Our starting design is an 82-residue minibinder that lays its first helix across the strands of its target, a HIRAN domain-containing protein from Oscillospiraceae.

Here is the target: MKKKRFVTVVGGKHYLGTEVFSPGQTLVCKKEPQNSHDAEAVWVGVSPSCQAGYLANSPYTVAKGTMSAGRLYDQVPDVFRVRVLFVAGSQVICRVCPEQ

And here is the starting binder: GIENLDESPEETREAGRIGLNFYKDWYRRLMAEAEKEGSPERRRALEAEIREHVVALMRYQLSYAPEFRPFLEGFIRELEAA

Modelled complex:
Amino acid sequence: MKKKRFVTVVGGKHYLGTEVFSPGQTLVCKKEPQNSHDAEAVWVGVSPSCQAGYLANSPYTVAKGTMSAGRLYDQVPDVFRVRVLFVAGSQVICRVCPEQ
Amino acid sequence: GIENLDESPEETREAGRIGLNFYKDWYRRLMAEAEKEGSPERRRALEAEIREHVVALMRYQLSYAPEFRPFLEGFIRELEAA
């Protein structure tokens, strides 16, 4: 059974701002296992080299109905894509794209 | 290409519910900030700006993803009528 996988992107205010996100846009996600603050950190960029934020991994930042980065971590490869669905304030709701 | 073939109607409804709750939560947070205004006149003006802003944001999102219109249009009309 294919699982529904929605995630929240945060931190956009600290990188490019939230105006750079458009519905339907594809973002790149990369696991950061060497991140000293969070071993489950997932970096998010508008391109492989241009950071747009991180996947939310706290109950205070994960939007209702979306998965935390930690719950997603073992279900995705080291590099994967997400599609922007909804944008408001400092949060972006995305759907995890199918591999390949 | 057309991505709707990869999403069942149930997945689209789940995404739509998530989106609606997301904009309602955003609206509530903005309105809670407006309640901190001591002047009733300033509070009313800010609340009107918030309703206009949230409606404009939802309409912009729908220009890219019209499949979510059935989920958001009720809230849009509610805010426009307020």

That helix covers a largely nonpolar patch formed by target F6, F86, A88 and I93. The second helix reaches target P23, and glutamates in the binder's opening loop pair with target R83 and R95. Nothing here is measured; every structure and effect is predicted. Each trial makes swaps in the best design so far, the parent.

Trial 1 combines A15Y and Y64L. Binder A15 rests against target F6, and Y64 against target P23. The predicted consequence for complex formation is a large loss. No reliable pose emerges. Tyrosine may be too big for the alanine's space, though either swap could be responsible.

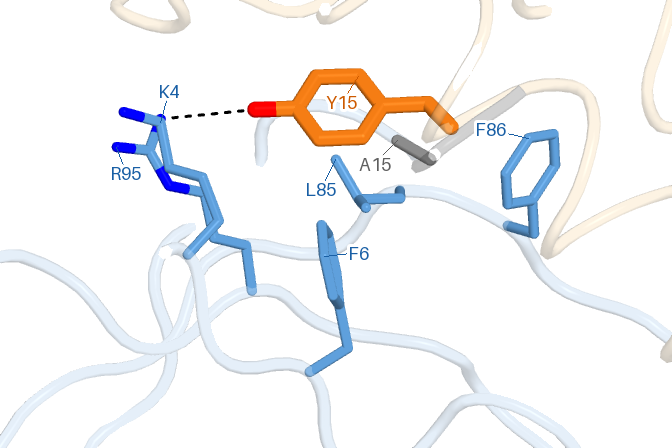
A15Y, with the old side chain gray, the new one orange, and target residues including F6, L85 and F86 blue. Dashes in these pictures mark polar contacts in a single prediction; the description keeps to bonds found in a majority of the models.

For trial 2, consider E14D, I18E and F68D. Binder E14 and I18 share target F6, I18 also meets target G65, and F68 lies on target F86. The set is predicted to worsen binding greatly, and the binder's placement becomes uncertain. Putting charges where two hydrophobic side chains meet the target is a plausible cause.

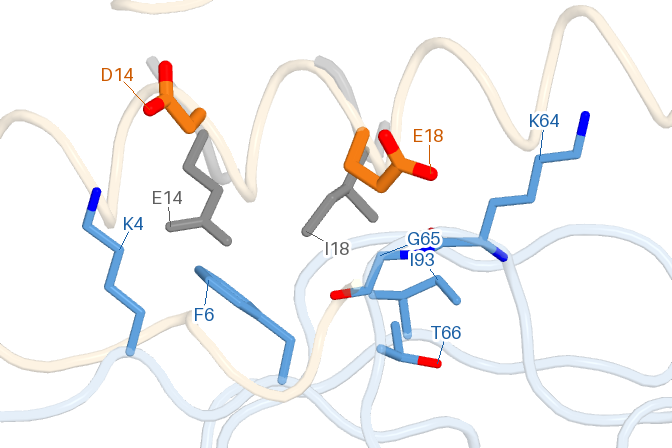
I18E and E14D, overlaid on the parent's pose, near target K4, F6, G65 and I93.

Trial 3 makes E7A, E10Y and Y23V. E7 pairs with target R95, E10 has no regular partner, and Y23 touches target F86 and A88 while hydrogen bonding to the V87 backbone. The modelled binder becomes far less sticky and finds no dependable pose. Losing the tyrosine's reach may matter, but the three effects cannot be separated.

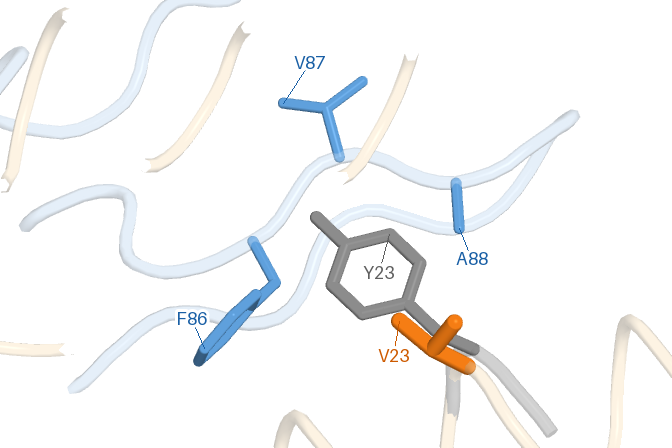
Y23V beside target F86, V87 and A88.

Trial 4 is I18V alone, trimming a side chain that touches target F6 and G65. The computed result is a large loss in binding. Valine keeps G65 but no longer reaches F6, which suggests that one carbon's worth of packing against that ring matters a great deal.

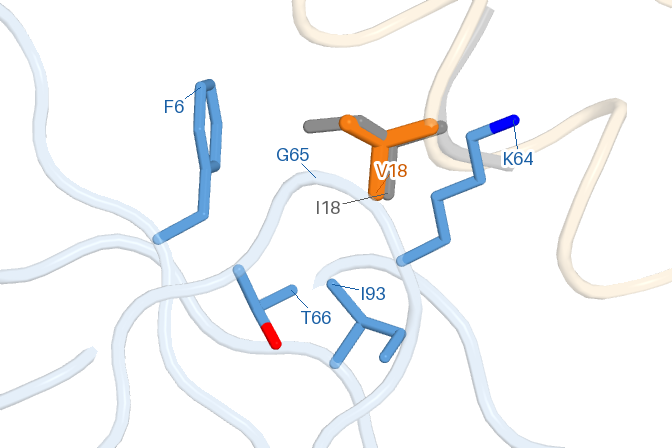
I18V among target F6, G65, T66 and I93.

In trial 5, take E7L and L57T, where E7 forms a salt bridge with target R95 and L57 leans on target A88. Binding is expected to improve greatly, and this becomes the parent. L7 now lies against R95, while T57 only grazes target V87. Binder I18 and F22 also pick up target I93 and V92, respectively. Arginine has a hydrocarbon stem that leucine can cover, and the helix may settle better, though neither swap can claim the gain alone.

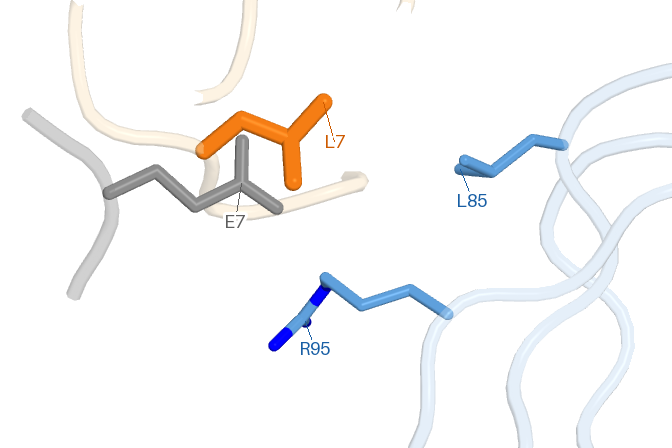
E7L near target L85 and R95.

Trial 6 pairs N4E with Q61L. N4 makes a backbone hydrogen bond to target R83, and Q61 touches target P23. The binder is predicted to be about as sticky as before, so the parent stays. E4 skims target R83 and R95, and L61 meets target P23 and F86, but binder I18 loses target I93. These changes may offset one another.

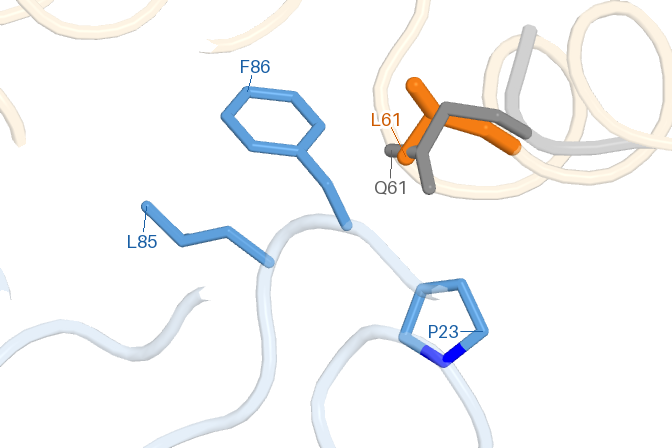
Q61L beside target P23, L85 and F86.

Trial 7 is E3V, at a loop position that has no lasting target contact in this parent. The prediction for complex formation is a gain, and the swap is carried forward. V3 only brushes target P23 and G24, and binder I18 loses target I93, so the contacts do not readily explain the improvement.

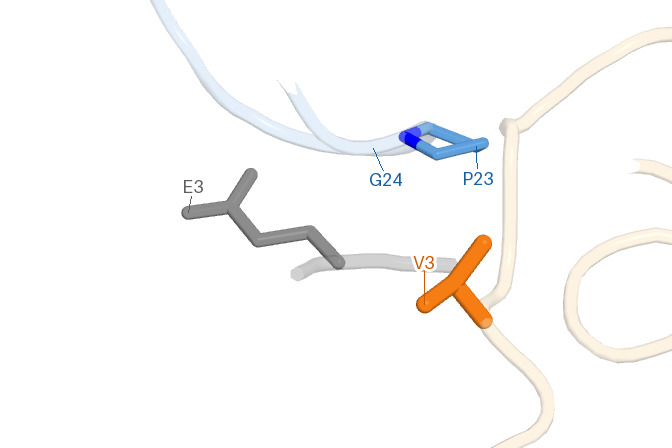
E3V near target P23 and G24, with the old binder overlaid on the new pose.

For trial 8, consider E14M, F22V and Q61V. E14 sits on target F6, and F22 spans target F86, V87, A88, Q91, V92 and I93. Binder Q61 touches target P23 and F86 and hydrogen bonds to the L85 backbone. Predicted binding improves, and all three swaps enter the parent.

M14 lies along target K4 and F6, V22 keeps target F86, A88, Q91 and I93, and V61 scarcely reaches F86. The opening loop also adjusts, giving up backbone hydrogen bonds as V3 settles on target P23 and L7 on target L85 and R95. New nonpolar packing may outweigh what the smaller side chains surrender.

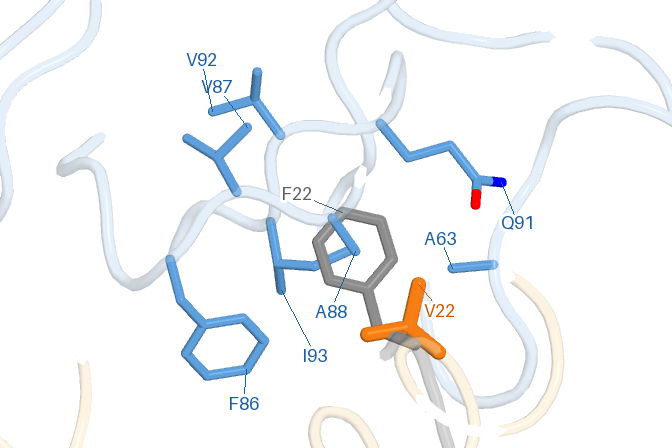
F22V among target F86, V87, A88, Q91 and I93.

Trial 9, Y23F, removes the hydroxyl from a residue that covers target F86, V87 and A88 and hydrogen bonds to the V87 backbone. The modelled binder is hardly more or less sticky, and the parent stands. F23 keeps F86 and A88, while binder V22 gains target A63. The ring seems to matter more than the hydrogen bond.

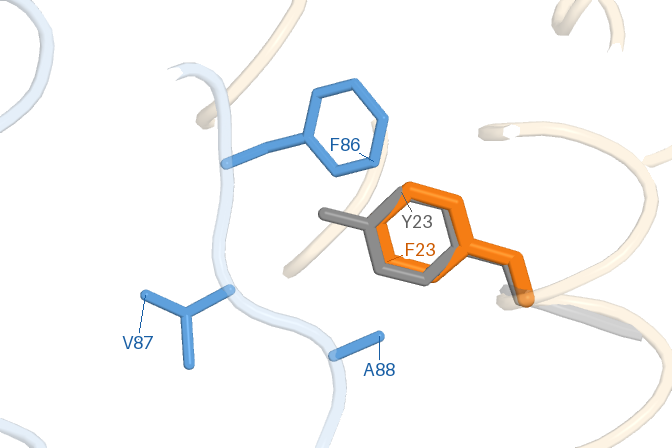
Y23F against target F86, V87 and A88.

Trial 10 brings V3N, L7Y and A15L. V3 touches target P23, L7 target L85 and R95, and A15 target F6. The computed effect on complex formation is a large loss. N3 moves to target R83, Y7 meets target K4, F6 and R95, and L15 meets target F6, L85 and F86. Binder L5 and E10 lose their packing, however, so the added bulk may disturb the fit nearby.

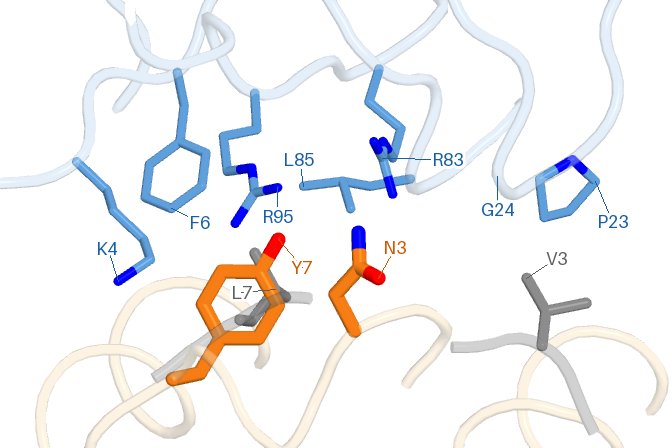
L7Y and V3N with target K4, F6, P23, R83 and R95.

In trial 11, take D6Y, where the aspartate holds target R95 through a salt bridge and a backbone hydrogen bond. It is expected to leave binding about the same, and it is not kept. Y6 lies against target R83 instead, perhaps trading one useful arginine contact for another.

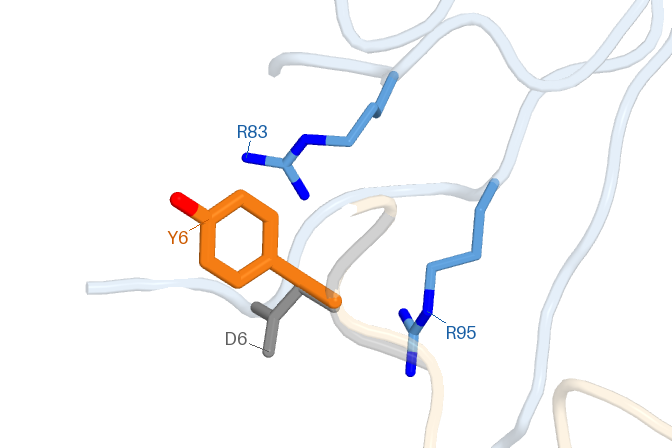
D6Y near target R83 and R95.

Trial 12 joins E10Q and A15F. E10 lies against target K4 and pairs with its charge, while A15 faces target F6. The binder is predicted to be much less sticky, with no trustworthy pose. Tyrosine, leucine and phenylalanine at position 15 all accompany large losses, which points to limited room, although none is tested alone.

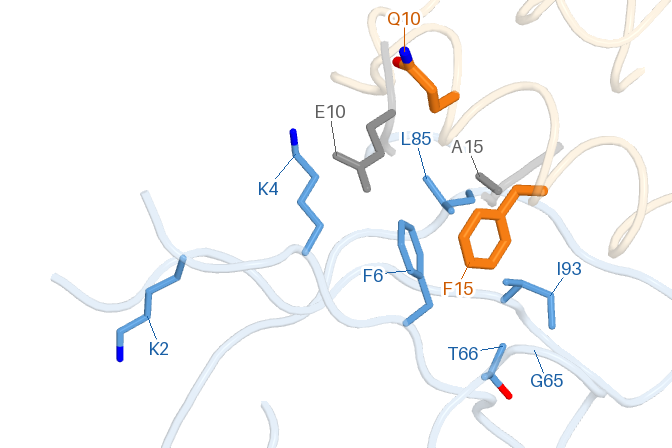
A15F and E10Q near target K4, F6, L85 and I93.

Trial 13 is L7P, replacing the leucine that rests on target L85 and R95. The modelled consequence is a large loss of binding. P7 holds no stable contact, and binder L5, E10 and Y64 lose interactions too. Proline restricts the backbone, so it probably reshapes the loop as well as removing the leucine's packing.

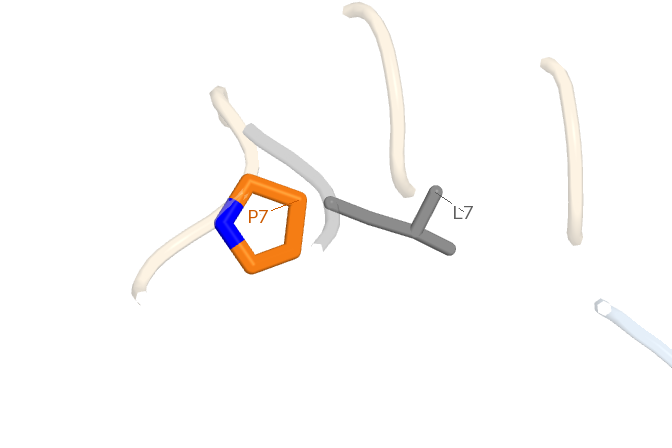
L7P, with the old binder overlaid on the new pose.

For trial 14, consider W26S and T57Y. W26 covers target A88 and G89, whereas T57 only grazes target V87. The pair is predicted to worsen binding. Neither new residue keeps a target contact, and binder Y23 loses its packing against V87. The likeliest cost is the tryptophan, whose broad ring suits a surface of such small residues.

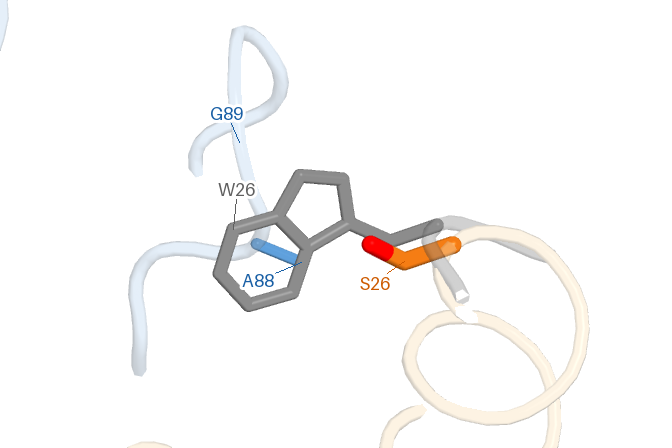
W26S beside target A88 and G89.

Trial 15 makes R29K, where the arginine lightly touches target Y60 and Q91. The computed binder is about equally sticky, so R29 stays. Lysine makes the same faint contacts, as one might expect when a peripheral position keeps its charge.

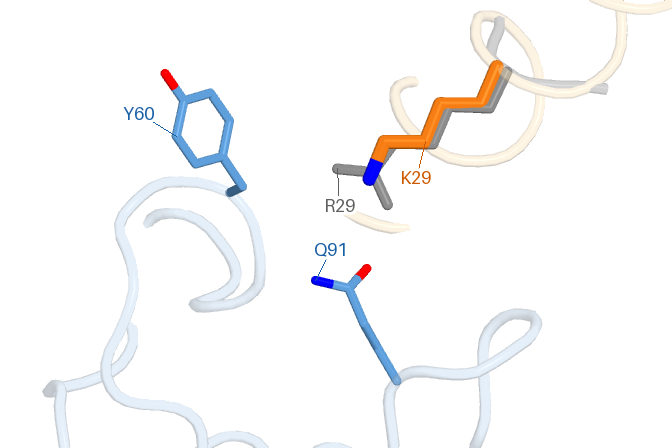
R29K near target Y60 and Q91.

Trial 16 is E11R, at a glutamate that forms a salt bridge with target R95. For complex formation, the prediction is a large loss. The binder cannot be placed with confidence. Reversing the charge probably turns attraction into repulsion, with target R95 and a run of lysines close by.

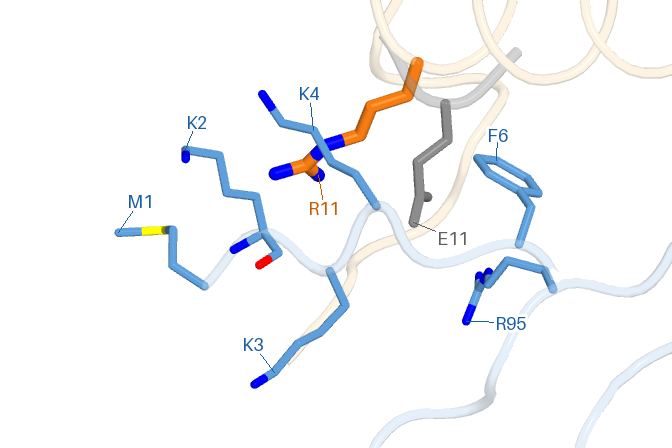
E11R, overlaid on the parent's pose, near target K2, K3, K4 and R95.

In trial 17, take I18Y, where the isoleucine nestles among target F6, G65, T66 and I93. Binding is expected to worsen sharply. The pose shifts, Y18 lands on target F86, and binder V22 loses target I93. With valine apparently too short and tyrosine too bulky, this site seems to demand a close fit.

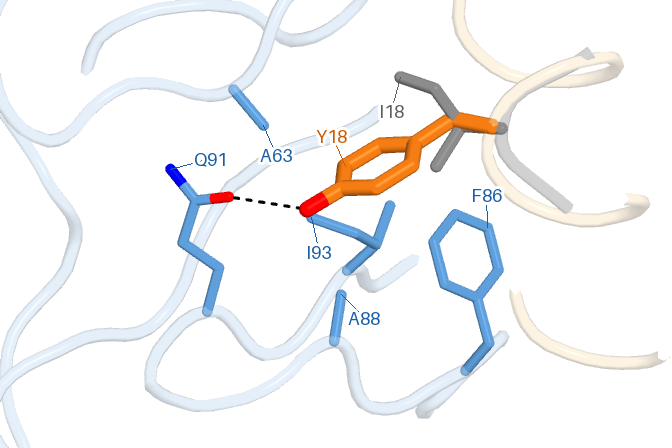
I18Y near target A63, F86 and I93, with the old binder overlaid on the new pose.

Trial 18 combines M14D and Y64V. M14 lies on target K4 and F6, and Y64 touches target P23 and hydrogen bonds to the L85 backbone. Predicted stickiness is about unchanged, and the parent is retained. D14 just brushes target K3 and F6, while V64 keeps P23. The binder's loop regains backbone hydrogen bonds to target R83 and R95, and its E11 pairs with target K4, which may compensate for the lost packing.

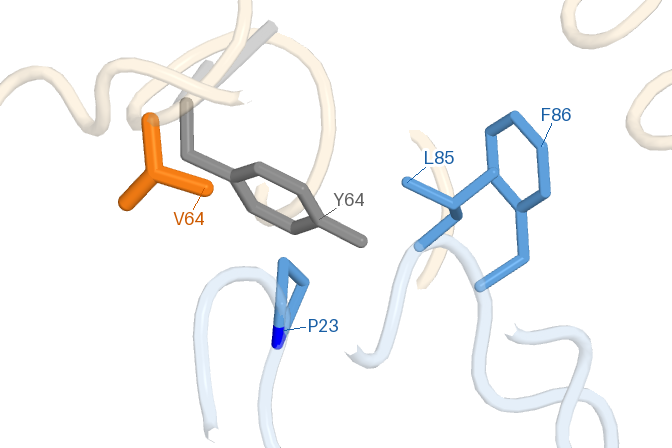
Y64V beside target P23, L85 and F86.

Trial 19 is V61L, lengthening a side chain that scarcely reaches target F86. It makes no appreciable difference to computed binding and is not adopted. L61 does settle against F86, but binder V22 loses that same contact, so the exchange may be even.

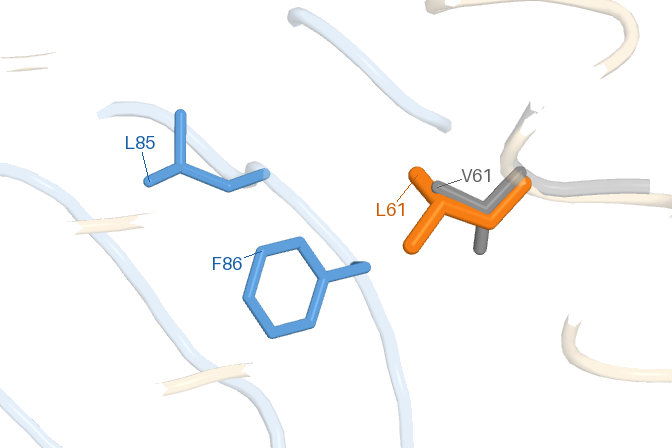
V61L near target L85 and F86.

The best design in the series is therefore the parent from trial 8. It carries E3V, E7L, E14M, F22V, L57T and Q61V, has a confidently modelled interface, and is predicted to bind far better than the start.

Here is its sequence: GIVNLDLSPEETRMAGRIGLNVYKDWYRRLMAEAEKEGSPERRRALEAEIREHVVATMRYVLSYAPEFRPFLEGFIRELEAA

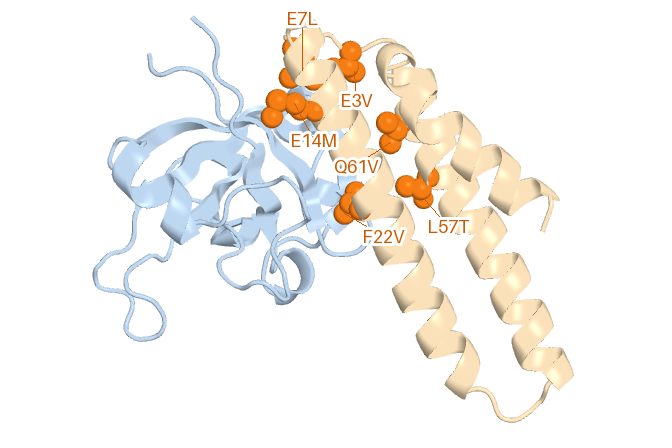
The whole final complex, with the target pale blue, the binder pale orange, and side chains that differ from the start as orange spheres.

So what does this target want? The predictions favor a helix with a closely fitted nonpolar face. On the binder, that means isoleucine at 18 and probably a small residue at 15, both against target F6. It also means an aromatic ring at 23 over target F86 and A88, and probably tryptophan at 26 over target A88 and G89. Valine suffices at 22 alongside its companion swaps, and binder F68 adds further cover for target F86.

Toward the target's basic edge, the predictions favor leucine at binder position 7, glutamate at 11 for target R95, and valine over glutamate at 3. Binder positions 6, 14, 29, 61 and 64 appear more forgiving. The changes to avoid are a different size at 18, proline at 7, a positive charge at 11 and, less certainly, bulk at 15 or acidic residues in the middle of the nonpolar face.